A glutamine sits at the centre of this binding site, in a helical stretch of the target flanked by arginines and flexible loops. The target is a DUF4157 domain-containing protein from Planctomycetota, possibly a single domain of it, and the binder is an antibody Fv. All structures and binding outcomes described here are computed, not measured.

Target sequence: MHSRISQRAWTLWLLTWAAPWSLVGAMFGLLGLATGGGAQRTGRVLEFWGGVPAWILGKMPIAGGASAITLGHVVLARSRPLLDQTRSHEAIHVAQYELLGPFFIPAYLGYSLWLWCVGLDPYFDNPFEKEAYGVSETRAPHQH

Starting heavy and light variable domains: VH: EVQLVESGGGLIQPGGSLRLSCVVSGFTFSSYSMSWIRQAPGKGLEWVSVIGVLGSTYYADSVKGRFTISRDSSQNTLYLQMNSLRAEDTAVYYCARDYAGFDAWGQGTLVTVSS VL: DIQMTQSPSPLSASVGDRVTITCQASQDIGNMLNWYQQKPGKAPKLLIHDASYLYAGVPSRFSGSGSGTDFTFTISSLQPEDIATYYCQQSEDYPLTFGGGTKVEIK

Modelled complex:
Amino acid sequence: MHSRISQRAWTLWLLTWAAPWSLVGAMFGLLGLATGGGAQRTGRVLEFWGGVPAWILGKMPIAGGASAITLGHVVLARSRPLLDQTRSHEAIHVAQYELLGPFFIPAYLGYSLWLWCVGLDPYFDNPFEKEAYGVSETRAPHQH
Amino acid sequence: EVQLVESGGGLIQPGGSLRLSCVVSGFTFSSYSMSWIRQAPGKGLEWVSVIGVLGSTYYADSVKGRFTISRDSSQNTLYLQMNSLRAEDTAVYYCARDYAGFDAWGQGTLVTVSS
Amino acid sequence: DIQMTQSPSPLSASVGDRVTITCQASQDIGNMLNWYQQKPGKAPKLLIHDASYLYAGVPSRFSGSGSGTDFTFTISSLQPEDIATYYCQQSEDYPLTFGGGTKVEIK
Repeated sequence: MHSRISQRAWTLWLLTWAAPWSLVGAMFGLLGLATGGGAQRTGRVLEFWGGVPAWILGKMPIAGGASAITLGHVVLARSRPLLDQTRSHEAIHVAQYELLGPFFIPAYLGYSLWLWCVGLDPYFDNPFEKEAYGVSETRAPHQH
Repeated sequence: EVQLVESGGGLIQPGGSLRLSCVVSGFTFSSYSMSWIRQAPGKGLEWVSVIGVLGSTYYADSVKGRFTISRDSSQNTLYLQMNSLRAEDTAVYYCARDYAGFDAWGQGTLVTVSS
Repeated sequence: DIQMTQSPSPLSASVGDRVTITCQASQDIGNMLNWYQQKPGKAPKLLIHDASYLYAGVPSRFSGSGSGTDFTFTISSLQPEDIATYYCQQSEDYPLTFGGGTKVEIK
């Protein structure tokens, strides 16, 4: 399997499988660019920071606002320093999207709802967040 | 327990070079951005440089072109190569983990640049 | 570059007083501002991240507020162990920048 064509096909599959959420991410990324933010590419991941999406992330009801969020193969961060700080964590979410495709978000929200119903933390106790912190070997900022 | 230990400071003449080291333990070094922050005697804090997880680097204008930040993840060590040192580079140099603010700091190493 | 201006500097207060330190950014930084405490001869310690969120183990008498360009750090009841210099620092853009510091002394 020779190997450039097979790798391109595999990469195209991964991009396609996660594409519904990547498209949502790209729309917010372009809004960020139009409102004063920046962008860069890291491998097959598009990274955006600043602008209106940064303001939205700062208002999210997660422990100080969200520093970054991953949508498929797109990472949206509040600032370039915060993107750099969280890149390891968000890369694990990209891998989760590559595994579960469009079903990642429903699975995530299903776990979060169940955790809320049993009195646990919908974010910090979520298996996907635990994996992202565990595999990236970074500490959760509000779990002490 | 997170620990950061700086070393390599000392007295040096203007124009000289020093290499600072920061050995870390208690966390996965390769997963975090790391910074150097300095403090001149009796003065405030000044950010010097950062190195990201993928090796991207940024520098304060006052040190750009003279200082080089690097990391060796196999040795859990952060480095700052300081060349063309000037009297105004005299400071205590701290290494710090950069994650939701500088949440872990070493105790610092003093660099004195004097004739 | 984003300039961070702290006031007052210095500040004298009595034990039990409410102490307020302000920090102004030269441009909108959202809530991407951190506060540090540095006691003489020691490394700084993170107290507050993202303008208002206490770091682990930080006493509840410390608080922060603000967004955009104007930020406030408050010690609700000054204790003798709070003698230190306090710094704000922005995370909006490189280069990362600190305020000039506010030295808090007991009267």

Numbering runs sequentially along each chain. Antibody residues are marked heavy-chain or light-chain, and unmarked residues belong to the target. Each variant is built on and compared with the baseline, the best design so far.

## Variant 1

Heavy-chain Y99T is combined with light-chain M32A/Y94F. Heavy-chain Y99, in CDR-H3, lies against T138, R139 and P141 and hydrogen-bonds to the R139 backbone. Light-chain M32 contacts R78, S79 and L82, while light-chain Y94 rests on R80 and P81 and hydrogen-bonds to D84.

The variant ranks worse and yields no reliable model of the complex. Two smaller side chains and a missing hydroxyl probably cost contact, though their effects cannot be separated.

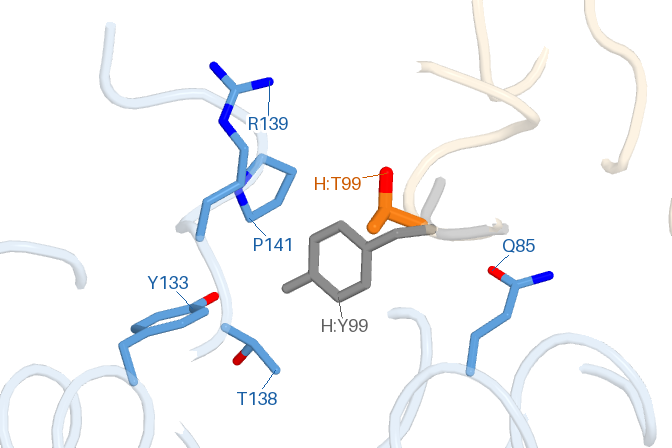
Heavy-chain Y99T, overlaid on the baseline pose near T138, R139 and P141, with the old side chain gray, the new one orange and target residues blue. These views use one predicted model apiece and draw its polar contacts as dashes; a bond that most other predictions lack is treated as absent in the text.

## Variant 2

Heavy-chain S31N alters a CDR-H1 serine that hydrogen-bonds to the S136 backbone and, through its own backbone, to S88.

This single mutation is predicted to weaken binding greatly, and the bound position becomes uncertain. Asparagine is also polar but is longer, so the spot may have room only for a small side chain.

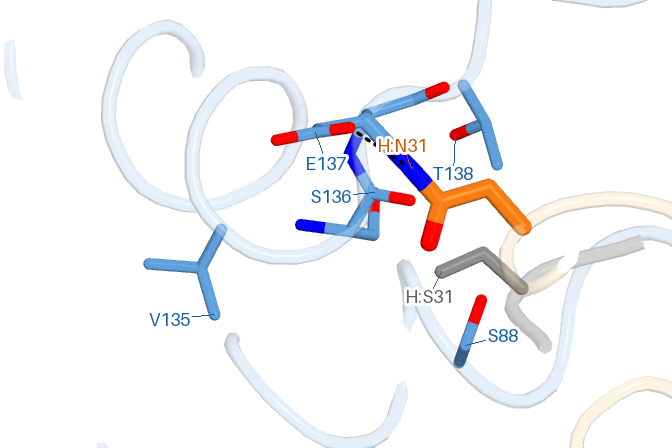
Heavy-chain S31N beside S88 and S136.

## Variant 3

Light-chain N31G/D50E/Y94H changes all three light-chain loops. Light-chain N31 hydrogen-bonds to R78, light-chain D50 forms a salt bridge with the same arginine, and light-chain Y94 contacts R80, P81 and D84.

The result is far inferior by the score, with no dependable pose. Glutamate keeps the charge but shifts it, glycine has no side chain to offer R78, and histidine has less reach than tyrosine. Any of these could contribute.

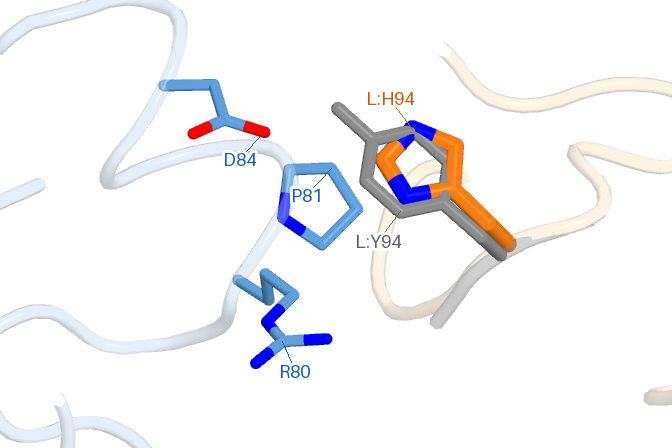
Light-chain Y94H, placed on the baseline pose with R80, P81 and D84.

## Variant 4

In heavy-chain Y32Q/S56A, the tyrosine being replaced lies on T138 and hydrogen-bonds to the R139 backbone. The serine, in CDR-H2, only grazes D84.

The pair is expected to reduce affinity sharply. The tyrosine has more contacts to lose, but without a trustworthy structure or a single mutant, the cause stays open.

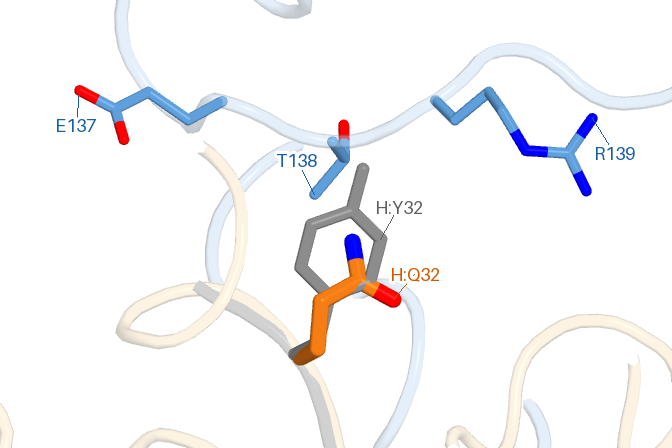
Heavy-chain Y32Q near E137, T138 and R139.

## Variant 5

Heavy-chain G101E accompanies light-chain D50S/Y94K. The glycine makes slight contact with Q85, the aspartate pairs with R78, and the tyrosine covers R80 and P81 while bonding to D84.

This variant ranks far worse and cannot be placed with confidence. Plausible costs include the lost salt bridge, a lysine brought near the positive R80, and a charge added where CDR-H3 meets the target.

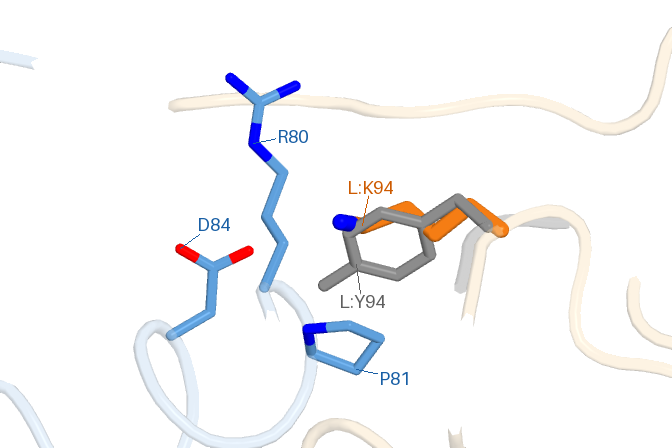
Light-chain Y94K, superposed on the baseline pose beside R80, P81 and D84.

## Variant 6

Heavy-chain L54Q replaces a CDR-H2 leucine that leans on R87.

Binding is predicted to weaken. The glutamine still touches R87 and also reaches T42, and heavy-chain Y32 gains contact with E137. However, heavy-chain Y32 and Y99 both lose their hydrogen bonds to the R139 backbone. A nonpolar side chain may suit the hydrocarbon stem of R87 better, with the swap slightly unsettling the whole heavy chain.

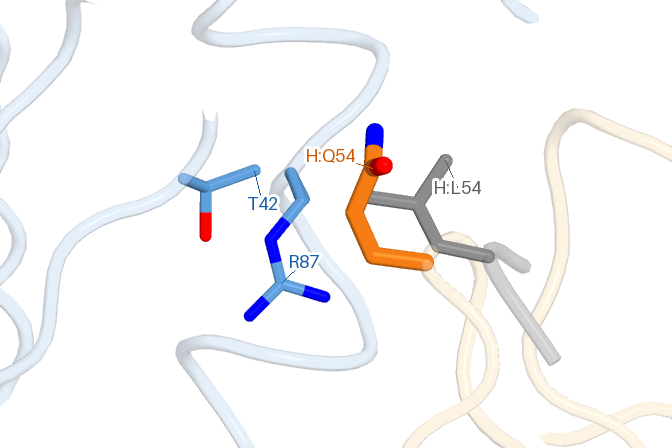
Heavy-chain L54Q with T42 and R87.

## Variant 7

Heavy-chain S31T/D103R is joined by light-chain Y53L. The serine bonds to S88 and S136, the aspartate forms a salt bridge with R139, and the tyrosine lies over A63, G64 and H142.

A large drop in affinity is expected, and no convincing pose emerges. Reversing the charge opposite R139 could create repulsion. Threonine also adds bulk where asparagine fared badly, and leucine lacks the flat face of the ring.

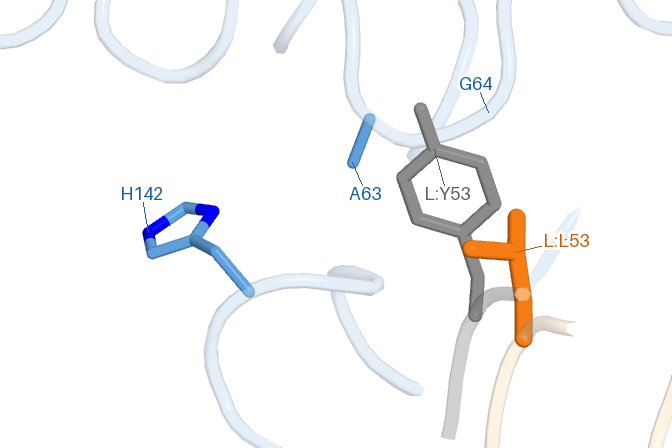
Light-chain Y53L next to A63, G64 and H142.

## Variant 8

Heavy-chain Y58S is paired with light-chain Y55W. The heavy-chain tyrosine rests against R80, whereas the light-chain one merely brushes R139.

By the score, the variant is far inferior, and its placement is unresolved. Serine may leave R80 uncovered, or tryptophan may crowd its surroundings. The starting design remains the baseline.

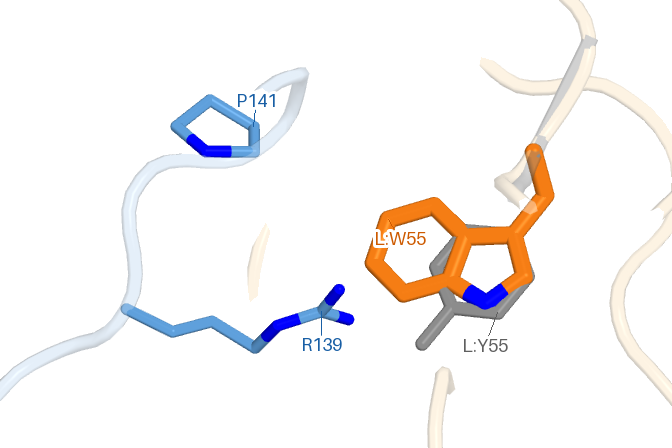
Light-chain Y55W, laid over the baseline pose near R139 and P141.

## Variant 9

Heavy-chain T28G/Y99R/G101D removes a threonine that hydrogen-bonds to E137, the tyrosine lying along T138, R139 and P141, and the glycine at the edge of Q85.

It ranks far worse, again without a credible complex. The new arginine could repel R139, and the aspartate could be costly to bury, although neither is tested alone.

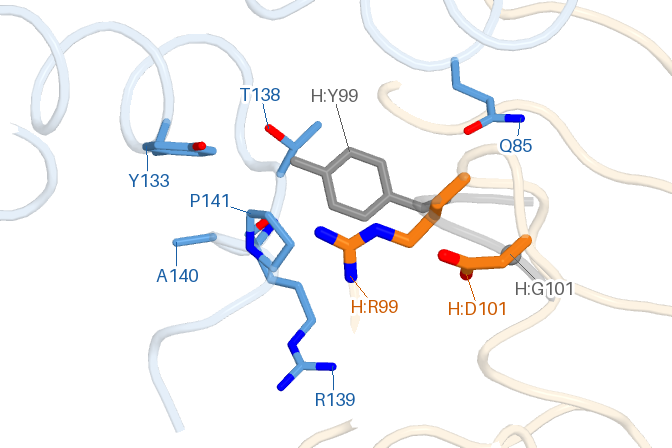
Heavy-chain Y99R/G101D, set on the baseline pose among Q85, Y133, R139 and P141.

## Variant 10

Heavy-chain Y32N/A100R comes with light-chain S91P. Heavy-chain Y32 contacts T138 and R139. The backbones of heavy-chain A100 and light-chain S91 hydrogen-bond to Q85 and S79, respectively.

The combination is predicted to strengthen binding and becomes the baseline. Heavy-chain R100 keeps the backbone bond to Q85 and adds hydrogen bonds to S67 and the backbone of G64 and G65. Glycine-rich loops expose carbonyl oxygens that suit an arginine, which may outweigh its closeness to the positive R78.

The new asparagine and proline touch the target only lightly, and light-chain H49 loses contact with H142. The arginine is thus the likeliest contributor, though it is not isolated.

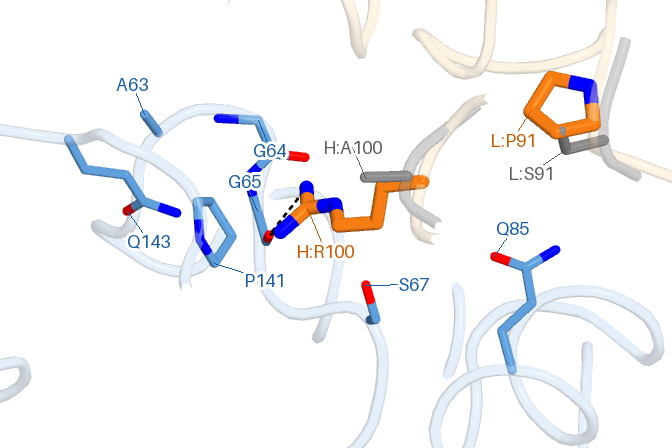
Heavy-chain A100R and light-chain S91P, with G64, G65, S67 and Q85.

## Variant 11

Heavy-chain R97F and light-chain M32W replace an arginine close to the like-charged R139 and a methionine nestled against R78 and L82.

Predicted binding is much weaker, and the model finds no settled pose. Any relief of charge repulsion is apparently outweighed, perhaps because a rigid ring fits poorly where a flexible chain lay.

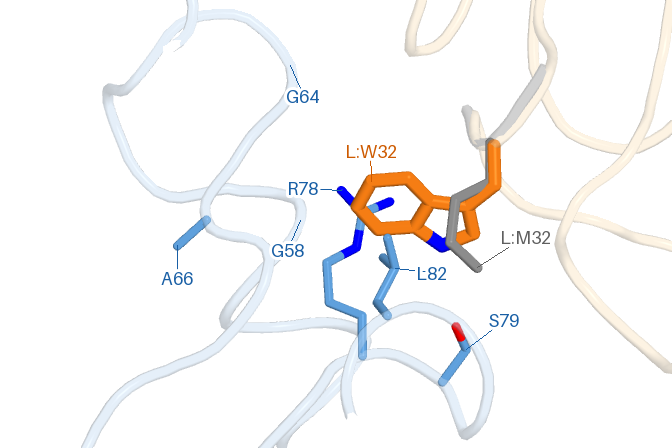
Light-chain M32W, mapped onto the baseline pose near R78, S79 and L82.

## Variant 12

Heavy-chain N32H/D98N changes an asparagine that skims E137 and T138 and an aspartate that lies against Q85 and hydrogen-bonds to it.

The variant ranks about the same, so the baseline is kept. The histidine settles on T138, and heavy-chain V53 and Y58 gain hydrogen bonds to D84, but heavy-chain N98 hardly reaches Q85. These gains and losses may cancel.

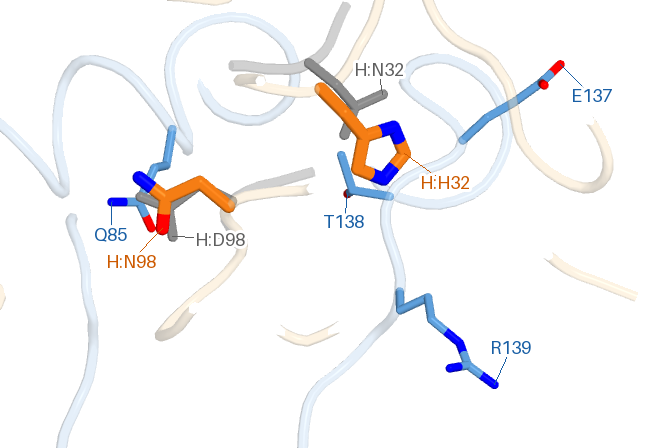
Heavy-chain N32H/D98N with Q85, E137 and T138.

## Variant 13

Heavy-chain S56D and light-chain E92Y alter two peripheral residues. The serine is just within reach of D84, and the glutamate of S79 and P81.

Together they are expected to enhance affinity, and both are carried forward. Heavy-chain D56 forms a salt bridge with R87, which may offset its proximity to the negative D84. Light-chain Y92 makes only light contact with S79, R80 and P81.

Elsewhere, heavy-chain N32 bonds to the S136 backbone, heavy-chain V53 meets R87 and heavy-chain Y99 meets Q85, while heavy-chain T28 loses packing against E137. The benefit may therefore be spread across the interface.

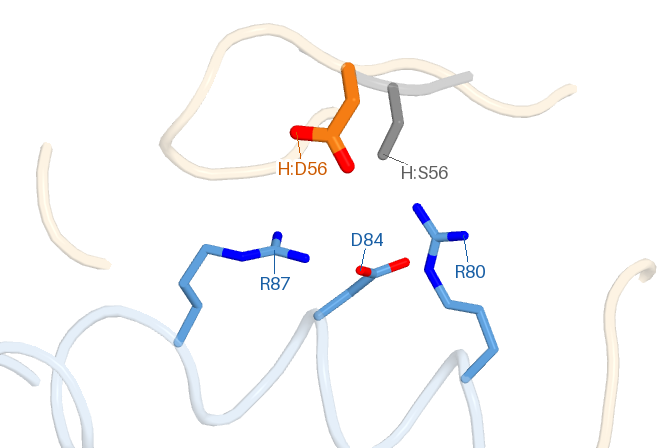
Heavy-chain S56D near R80, D84 and R87.

## Variant 14

Heavy-chain D98A shortens the CDR-H3 aspartate that contacts and hydrogen-bonds to Q85.

The mutant is superior by the score and takes over as the baseline. Alanine still lies against Q85 but forms no hydrogen bond. A carboxylate must shed water to enter an interface, and its bond to a neutral glutamine may not repay that cost. The asparagine of variant 12 brought no net gain, but it was still polar and came with a second mutation.

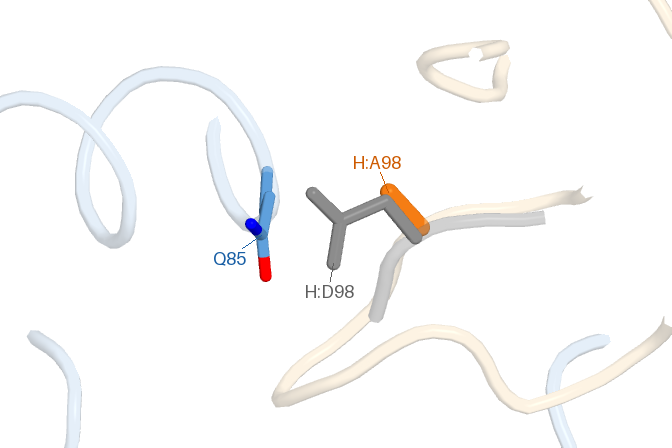
Heavy-chain D98A beside Q85.

## Variant 15

Heavy-chain A98L/G101L is combined with light-chain D50N. The alanine touches Q85, and the glycine now bonds to Q85 through its backbone. The aspartate lies on G64 and pairs with R78.

This variant ranks better, and all three mutations are retained. Heavy-chain L98 makes a backbone hydrogen bond to Q85. Heavy-chain L101 fits against F124, Y133 and P141, and its backbone bonds to H144. Such nonpolar surroundings could help explain why the variants with acidic residues here fared badly.

Light-chain N50 trades the salt bridge for hydrogen bonds to the backbone of A63, G64 and G65, which an amide can donate and a carboxylate cannot. Heavy-chain R97 also gains a salt bridge with E137, amid other shifts in heavy-chain contacts. No single mutation can be given the credit.

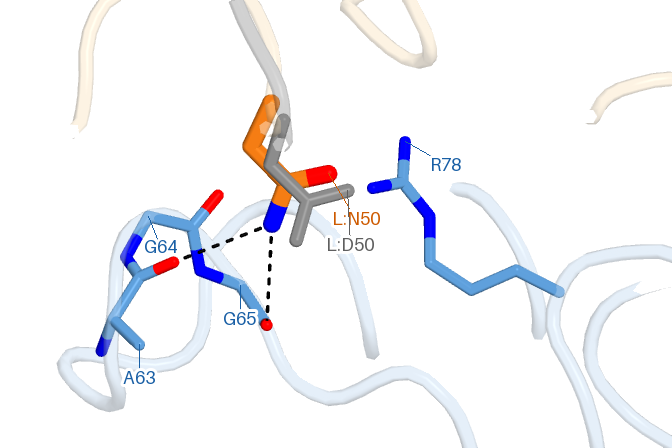
Light-chain D50N with A63, G64, G65 and R78.

## What the target wants

Variant 15 is the best design overall. It carries heavy-chain Y32N/S56D/D98L/A100R/G101L and light-chain D50N/S91P/E92Y, ranks far better than the start, and has a confidently modelled interface.

Final sequences: VH: EVQLVESGGGLIQPGGSLRLSCVVSGFTFSSNSMSWIRQAPGKGLEWVSVIGVLGDTYYADSVKGRFTISRDSSQNTLYLQMNSLRAEDTAVYYCARLYRLFDAWGQGTLVTVSS VL: DIQMTQSPSPLSASVGDRVTITCQASQDIGNMLNWYQQKPGKAPKLLIHNASYLYAGVPSRFSGSGSGTDFTFTISSLQPEDIATYYCQQPYDYPLTFGGGTKVEIK

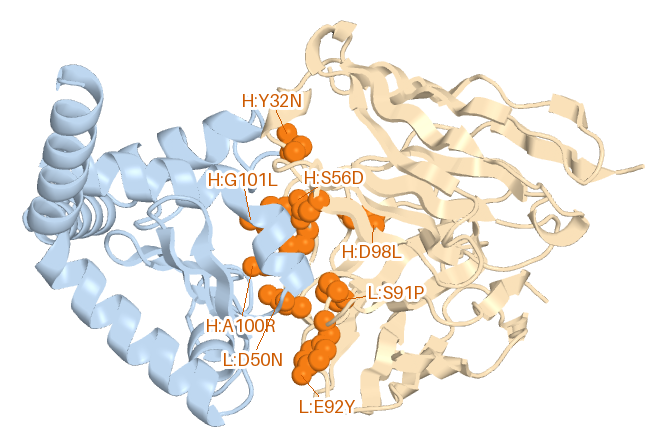
The final complex, with the target pale blue, the antibody pale orange and the side chains that differ from the start as orange spheres.

The predictions favor nonpolar side chains at heavy-chain 98, beside Q85, and heavy-chain 101, against F124, Y133 and P141. The A63–S67 loop appears to suit hydrogen-bond donors, supplied by heavy-chain R100 and light-chain N50. Apart from alanine at heavy-chain 98, these preferences come from combined mutations.

Single mutations support keeping the small heavy-chain S31 near S88 and the nonpolar heavy-chain L54 on R87. Less directly, the models favor tyrosines at heavy-chain 58 and 99 and light-chain 53 and 94, a flexible light-chain M32 against R78 and L82, and heavy-chain R97 opposite E137.

They argue against enlarging heavy-chain 31, placing acids at heavy-chain 98 or 101, and adding positive charge near R80 or R139. Salt bridges are not decisive in themselves, since the final model holds neither the original one to R78 nor the later one to R87. It relies mostly on close packing and backbone hydrogen bonds.